Target, a hemerythrin domain-containing protein from Methylotenera: MNIYEALRASHDTQRQLCDELLASEPNAQSRKQLFKTLKVELEAHAAAEERFLYCPIMMEDAGLSISRHALSEHHEMEELMEELTTNDPTVQGWLTRAKALCDKVHHHLDEEEKAFFQLSGKLLSDKQKDSLAKDYLSDYERLKTKYSS

Starting nanobody, numbered sequentially along the chain: QVQLQESGGGLVQAGGSLRLSCAASGGVSSLYLMAWFRQAPGKAREFAAGITLLSGKTDYEDSVKGRFTISRDNAKNTMYLQMNSLKPEDTAVYYCAATLHLYRRGRYSVDNMNYWGKGTQVTVSS

Predicted starting complex, target first:
């Protein structure tokens, strides 16, 4: 498994959780659990991805601009998640804001898979792609456990 | 690290029943899905039954549908496989598996499982 296969596995999870959240019934407990699960996934993925993909790529001149943009998008998702975290899922307009987060997630994942992965693939060796996958997955799993407690 | 431990295998006559257990320990909150796979002598390891941990949705391989029932006890972090109407062709090593992801395609592919148990032998005599 290389770093792109590992990252795409989380991207599938994020897309699936977004779809489930937006299709959820207005049951506060069910919706709250779905959002918590999505938030943990997003935060664990983002942190591990920043450490084991963005940081190495940012060290290359060719990777600096695209890495800064990707970090900016992670920050936007954090702000949207904080808004949703501080509000009750039964409050009017909550699902509309959840849709804004999920639209940003889909946009970010699509852009990353089309542009970032292609550029970084030219900058990383096959050995680096394999070692970064191990490091990413280890950190991602650790953070999901940490953020779930 | 997640650890999976199977139990409940054994020898049973055709038409009989067995219940397999898989106890999960470690960072179990990171898991999205657990499944049972089986490997008959000389054959590839193949999906038998699976359950998603958030929704409890179950899936079964066609040859076991209606005879096998997968379930879990969240309090014990234990997954079960109730196997009824057992046939000689059900003879296999049964493996518990778990994954960190919700794949959109190949959800029960062997390659998509992050953790495996050591397996438990089920032998169905005619």
């Amino acid at each position: 498994m290389n770093i792109y296969e590992a990252l795409r596995a989380s991207h599938d999870t994020q897309r699936q959780l977004c779809d489930e959240l937006l299709a959820s019934e207005p049951n506060a407990q069910s919706r709250k659990q779905l959002f918590k699960t999505l938030k943990v996934e997003l935060e664990a993925h983002a942190a591990a991805e920043e450490r084991f993909l963005y940081c190495p790529i940012m060290m290359e001149d060719a990777g600096l601009s695209i890495s800064r943009h990707a970090l900016s998008e992670h920050h936007e998702m954090e702000e949207l998640m904080e808004e949703l975290t501080t509000n009750d899922p039964t409050v009017q307009g909550w699902l509309t804001r959840a849709k804004a987060l999920c639209d940003k997630v889909h946009h970010h994942l699509d852009e990353e898979e089309k542009a970032f992965f292609q550029l970084s693939g030219k900058l990383l060796s096959d050995k680096q792609k394999d070692s970064l996958a191990k490091d990413y997955l280890s950190d991602y799993e650790r953070l999901k456990t940490k953020y779930s407690s | 690290q997640v650890q999976l431990q199977e139990s409940g295998g054994g020898l049973v006559q055709a038409g009989g029943s067995l219940r397999l257990s898989c106890a999960a320990s470690g960072g179990v909150s990171s898991l999205y899905l657990m499944a049972w796979f089986r490997q008959a002598p000389g054959k590839a390891r193949e999906f038998a039954a699976g359950i998603t941990l958030l929704s409890g949705k179950t899936d079964y391989e066609d040859s076991v549908k209606g005879r096998f029932t997968i379930s879990r006890d969240n309090a014990k972090n234990t997954m079960y496989l109730q196997m009824n109407s057992l046939k000689p062709e059900d003879t296999a090593v049964y493996y518990c598996a778990a994954t960190l992801h919700l794949y959109r395609r190949g959800r029960y592919s062997v390659d998509n499982m992050n953790y495996w148990g050591k397996g438990t032998q089920v032998t169905v005599s005619s």

All structures and binding outcomes here were computed from a model of the interface, and none was measured.

## Variant 1: R107I

R107I, in CDR3, sharply reduced predicted binding. The arginine had only grazed target Q16, and isoleucine found no stable partner. Elsewhere in the binder, R104 lost its backbone hydrogen bond and packing with target D12, and Y115 stopped leaning on target E141. The cost may therefore have been indirect, through the conformation of the loop.

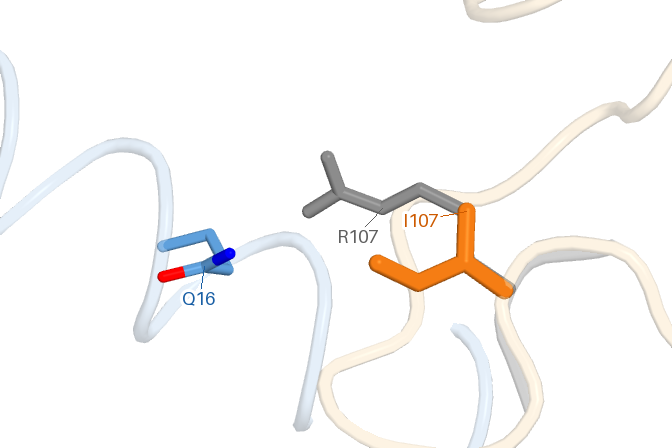
R107I beside target Q16, with the old side chain gray, the new one orange and target residues blue. The close-ups each come from a single predicted structure, whose polar contacts are dashed; the description keeps to bonds found in a majority of the models.

## Variant 2: H101F

Predicted binding improved with H101F, also in CDR3. Histidine had rested against target A9 and Y140; phenylalanine kept these and reached S10 and L137 as well. A slightly larger, nonpolar ring probably suited this mostly hydrophobic patch between helices. The gain came even though binder R104 now lay near the similarly charged target R15. This variant became the reference.

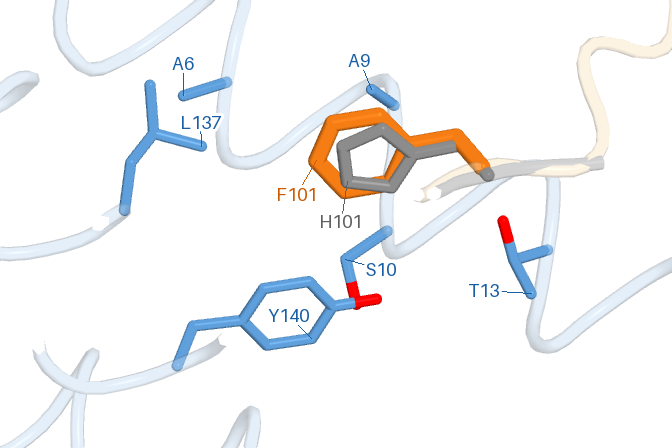
H101F among target A9, S10, L137 and Y140.

## Variant 3: F101Y

F101Y was computed to be strongly unfavorable. Tyrosine still met target A9, S10 and Y140 but lost L137, suggesting that the site had little room for a polar hydroxyl. Binder L54 picked up target Q33, while R104 lost its backbone hydrogen bond to target D12 and Y115 its packing against target E141.

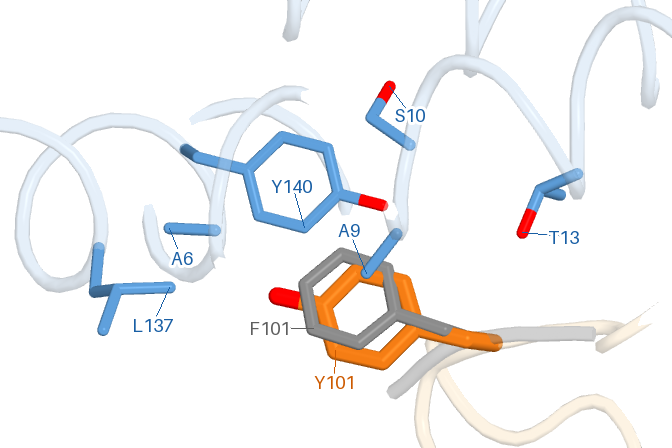
F101Y with target A9, S10, L137 and Y140.

## Variant 4: L100I

The CDR3 swap L100I left predicted binding essentially unchanged. Like leucine, isoleucine lay against target E141 and hydrogen-bonded through the backbone to K144, and it added a contact with Y140. Either aliphatic shape apparently served, so the reference kept leucine.

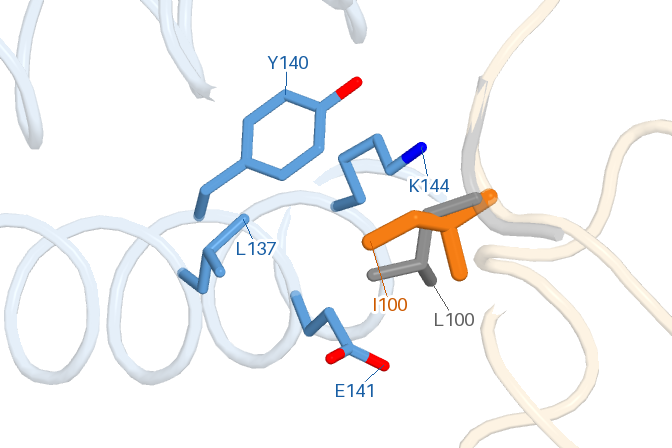
L100I next to target Y140, E141 and K144.

## Variant 5: F101L

With F101L, predicted binding fell steeply. The model could no longer place the nanobody reliably, so there were no new contacts to interpret. Leucine is hydrophobic, but it is shorter and branched, and it may have failed to span target A9, S10, L137 and Y140 as the flat ring had.

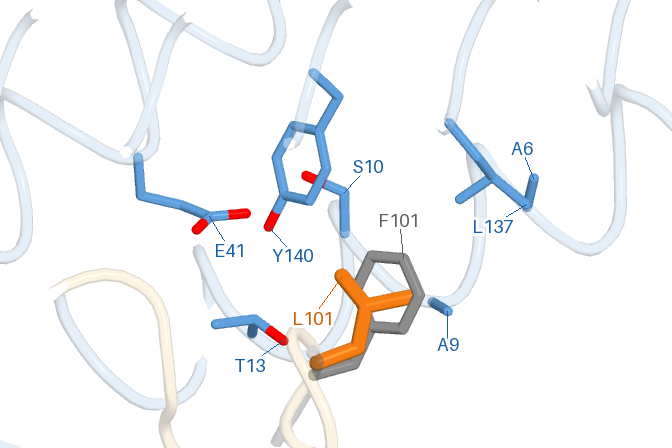
F101L in the vicinity of target A9, S10, L137 and Y140.

## Variant 6: S30Q

S30Q, in CDR1, reduced predicted binding. The backbone hydrogen bond to target K144 survived, and glutamine added a hydrogen bond to T145. However, serine's close fit against K144 disappeared, as did the packing of binder Y115 against target E141. The new polar contact seemingly did not repay those losses.

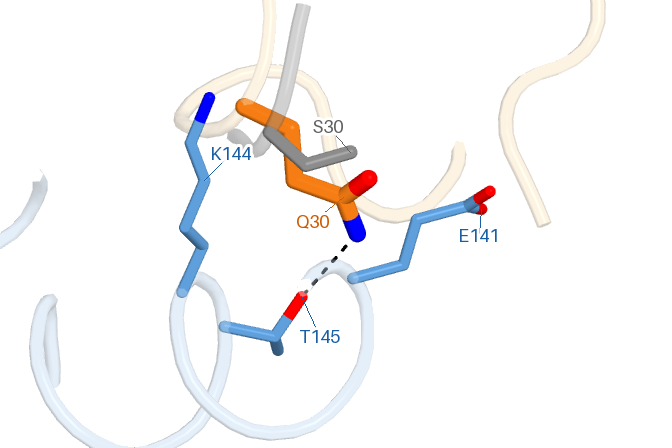
S30Q near target E141, K144 and T145.

## Variant 7: T99S

T99S, in CDR3, was computed to be favorable. Neither threonine nor serine made a lasting contact with the target, although binder L54 in CDR2 gained one with target Q33. Removing a methyl group may have let the loops settle differently, but the contacts do not establish a cause. The reference now carried T99S/H101F.

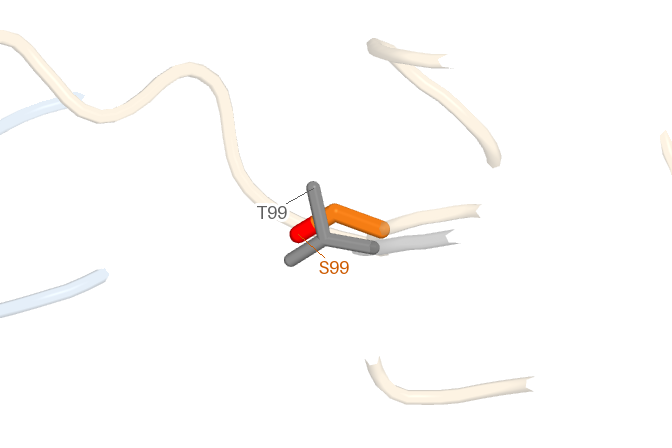
T99S, with no target residue close enough to be drawn.

## Variant 8: Y32Q

Predicted binding held about level after Y32Q in CDR1. Tyrosine had covered target T13, L17, T37 and E41, with a hydrogen bond to E41, whereas glutamine retained only T13. Binder L102 gained target L17, perhaps compensating, while R104 slipped off target Q16. The ring seemed less important than its broad footprint implied, though the reference retained it.

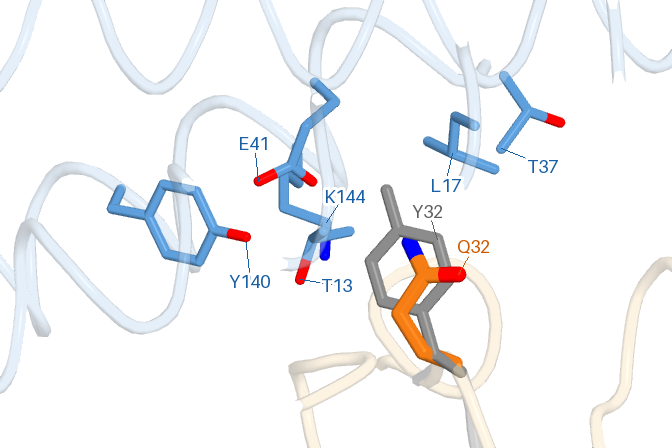
Y32Q facing target T13, L17, T37 and E41.

## Variant 9: Y115Q

Y115Q, at the end of CDR3, lowered predicted binding. Tyrosine had both lain against target E141 and hydrogen-bonded to it. Glutamine can also donate hydrogen bonds, but it did not engage the target, perhaps for lack of reach. A new backbone hydrogen bond from binder V2 to target E141 did not make up the difference, and binder L54 lost target Q33.

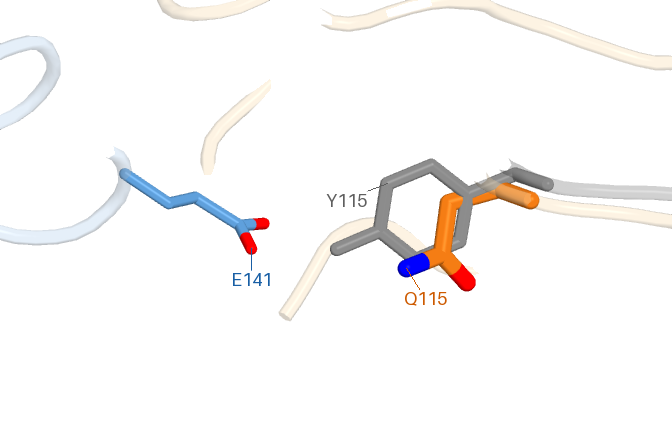
Y115Q opposite target E141.

## Variant 10: S29A

S29A, in CDR1, made no appreciable difference to predicted binding. Serine had only brushed target K144, T145 and S148, and alanine brushed S148 alone. The hydroxyl appeared to contribute little at this edge of the interface, and the swap was not carried forward.

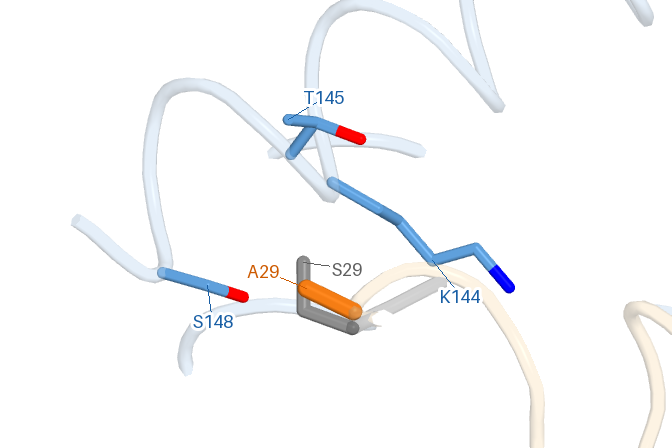
S29A alongside target K144, T145 and S148.

## Variant 11: Y103F

The CDR3 swap Y103F was computed to be unfavorable. Both rings sat against target A9, and no other contact changed. The tyrosine hydroxyl evidently mattered to the prediction, but the contacts do not show why.

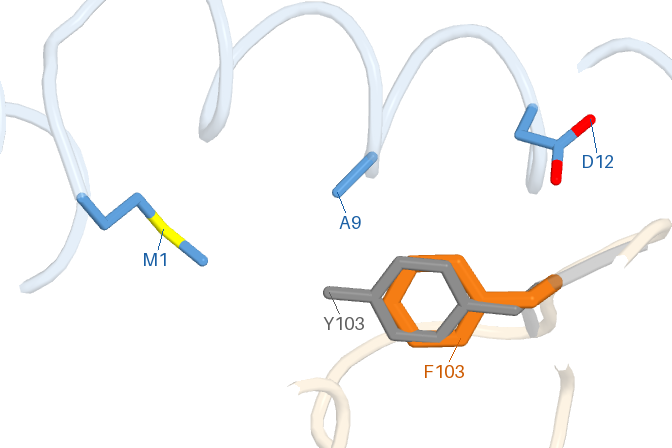
Y103F near target M1, A9 and D12.

## Variant 12: G27S

After G27S in CDR1, predicted binding stayed about the same. Glycine had made only glancing contact with target T145. Serine nestled against target E141 and hydrogen-bonded to it, and the backbone of binder Q1 also bonded to E141. Such bonds on an exposed carboxylate may do little more than replace water. The reference kept glycine.

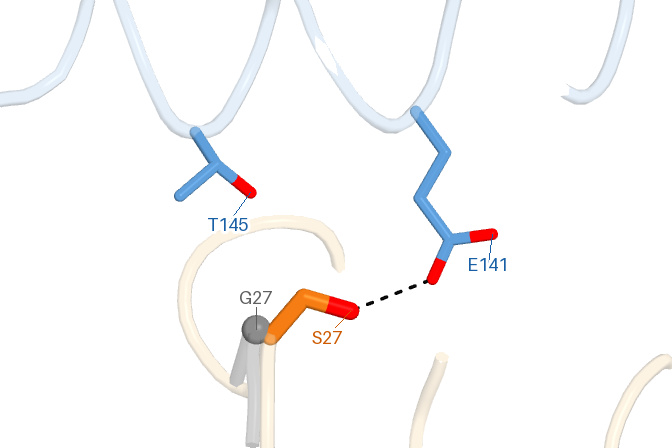
G27S beside target E141 and T145.

## Variant 13: Y32G

Y32G caused a large drop in predicted binding. Glycine kept none of the tyrosine's contacts, and the surrounding interface rearranged. Binder L102 lost its packing and backbone hydrogen bond with target T13, where binder Y103 formed a backbone bond instead. Binder S30 shifted its packing from target K144 to E141, and binder L100 gained target Y140. Since glutamine had been tolerated, position 32 probably needed a side chain reaching T13 and supporting its neighbors, rather than a ring as such.

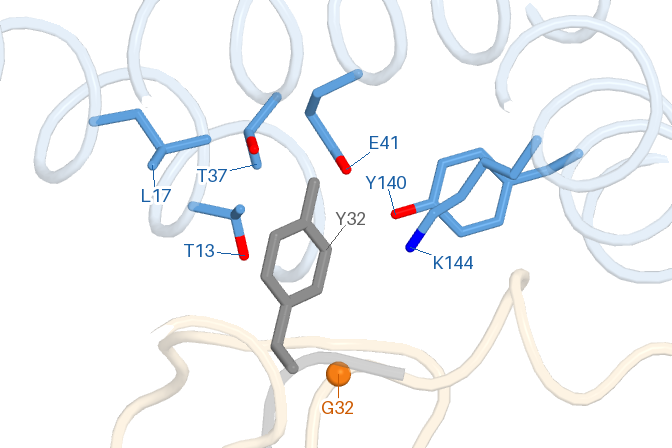
Y32G across from target T13, L17, T37 and E41.

## Variant 14: F101L

F101L, now on the reference containing S99, again greatly reduced predicted binding. The phenylalanine's contacts with target A9, S10, L137 and Y140 gave way to a complex too uncertain to read. Serine at binder position 99 had not made leucine any more acceptable.

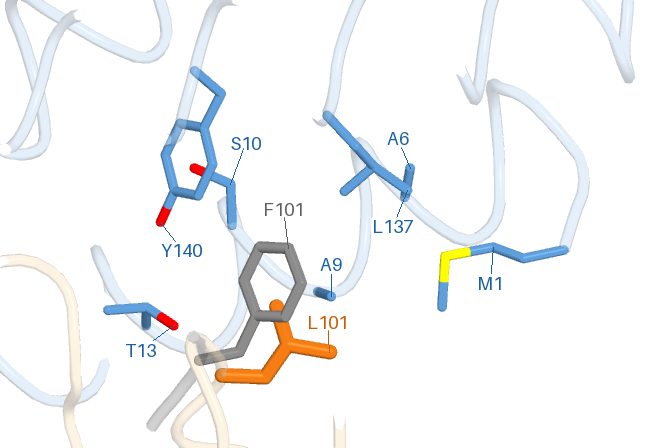
F101L laid onto the earlier design's pose, with target A9, S10, L137 and Y140.

## Variant 15: Y32K

Y32K was unfavorable in the calculation. Lysine kept target T13 and formed a salt bridge with E41, but it gave up L17 and T37 and brought its positive charge near K144. Binder R104 also lost target Q16. Neutral glutamine had shed the same packing without penalty, so repulsion from target K144 plausibly outweighed the salt bridge.

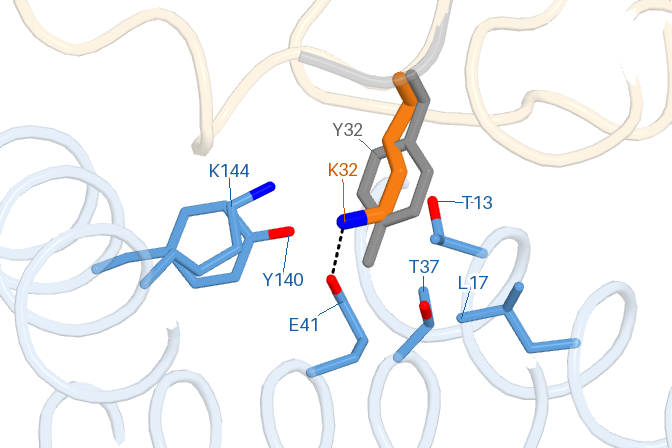
Y32K with target T13, E41 and K144.

## Variant 16: L102H

Predicted binding declined with L102H in CDR3. Histidine preserved leucine's backbone hydrogen bond to target T13 and its packing against T13 and Q16, and it added a hydrogen bond to E20. Binder L54, meanwhile, lost target Q33. The cost of partly burying a polar ring may have exceeded the value of the extra bond.

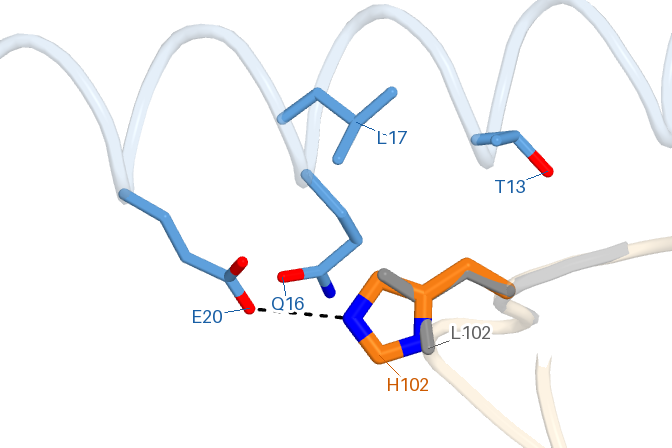
L102H against target T13, Q16, L17 and E20.

## Variant 17: Y115G

Y115G reduced predicted binding. Removing the side chain eliminated the hydrogen bond and packing with target E141, and nothing else changed. Together with the glutamine result, this suggested that the tyrosine's own hold on E141 was useful.

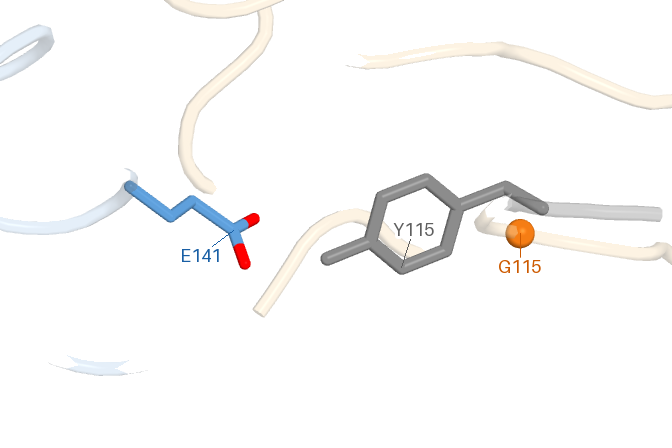
Y115G opposite target E141.

## Variant 18: F101M

F101M was computed to be unfavorable, though less so than tyrosine or leucine had been. Methionine maintained contact with target A9, S10 and Y140 but missed L137, as histidine and tyrosine had. Its flexible, nonpolar chain probably filled the site only partly.

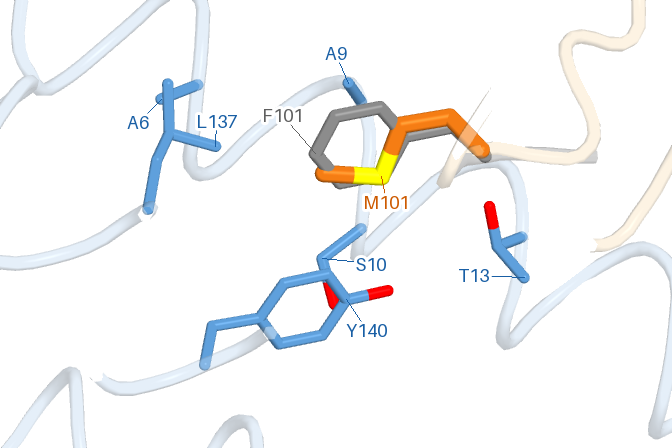
F101M among target A9, S10, L137 and Y140.

## The final design

The best design carried T99S/H101F. Its predicted binding was greatly improved over the start, and its interface was modelled with confidence.

Final sequence: QVQLQESGGGLVQAGGSLRLSCAASGGVSSLYLMAWFRQAPGKAREFAAGITLLSGKTDYEDSVKGRFTISRDNAKNTMYLQMNSLKPEDTAVYYCAASLFLYRRGRYSVDNMNYWGKGTQVTVSS

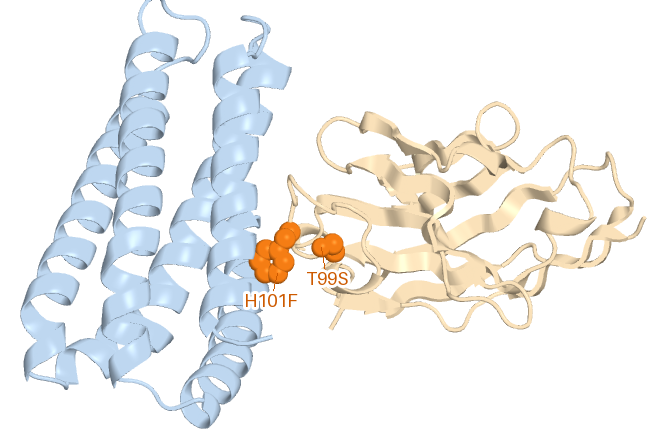
The final complex, with the target pale blue, the binder pale orange and the side chains of binder S99 and F101 as orange spheres.

## What the target wants from a binder

The predictions favored phenylalanine at binder position 101, the only residue tried there that was seen to reach target L137 along with A9, S10 and Y140. Polar rings and nonaromatic replacements all fared worse. Around it, they favored serine over threonine at 99, leucine or isoleucine at 100, leucine over histidine at 102 against target T13 and Q16, and tyrosine over phenylalanine at 103.

Further out, they favored tyrosine at 115 for target E141, a small serine at 30 against target K144, and a neutral side chain at 32, tyrosine or glutamine, reaching target T13. Binder R104, with its salt bridge to target D19, and binder L54, against target Q33, L34 and T37, completed the modelled interface but were never varied. Binder positions 27 and 29 tolerated the small swaps tried.

The calculations argued against glycine or lysine at 32, and against isoleucine in place of R107 despite that arginine's slight contact. They also gave no reason to chase extra polar bonds: those added to target E20, E41, E141 and T145 never improved predicted binding.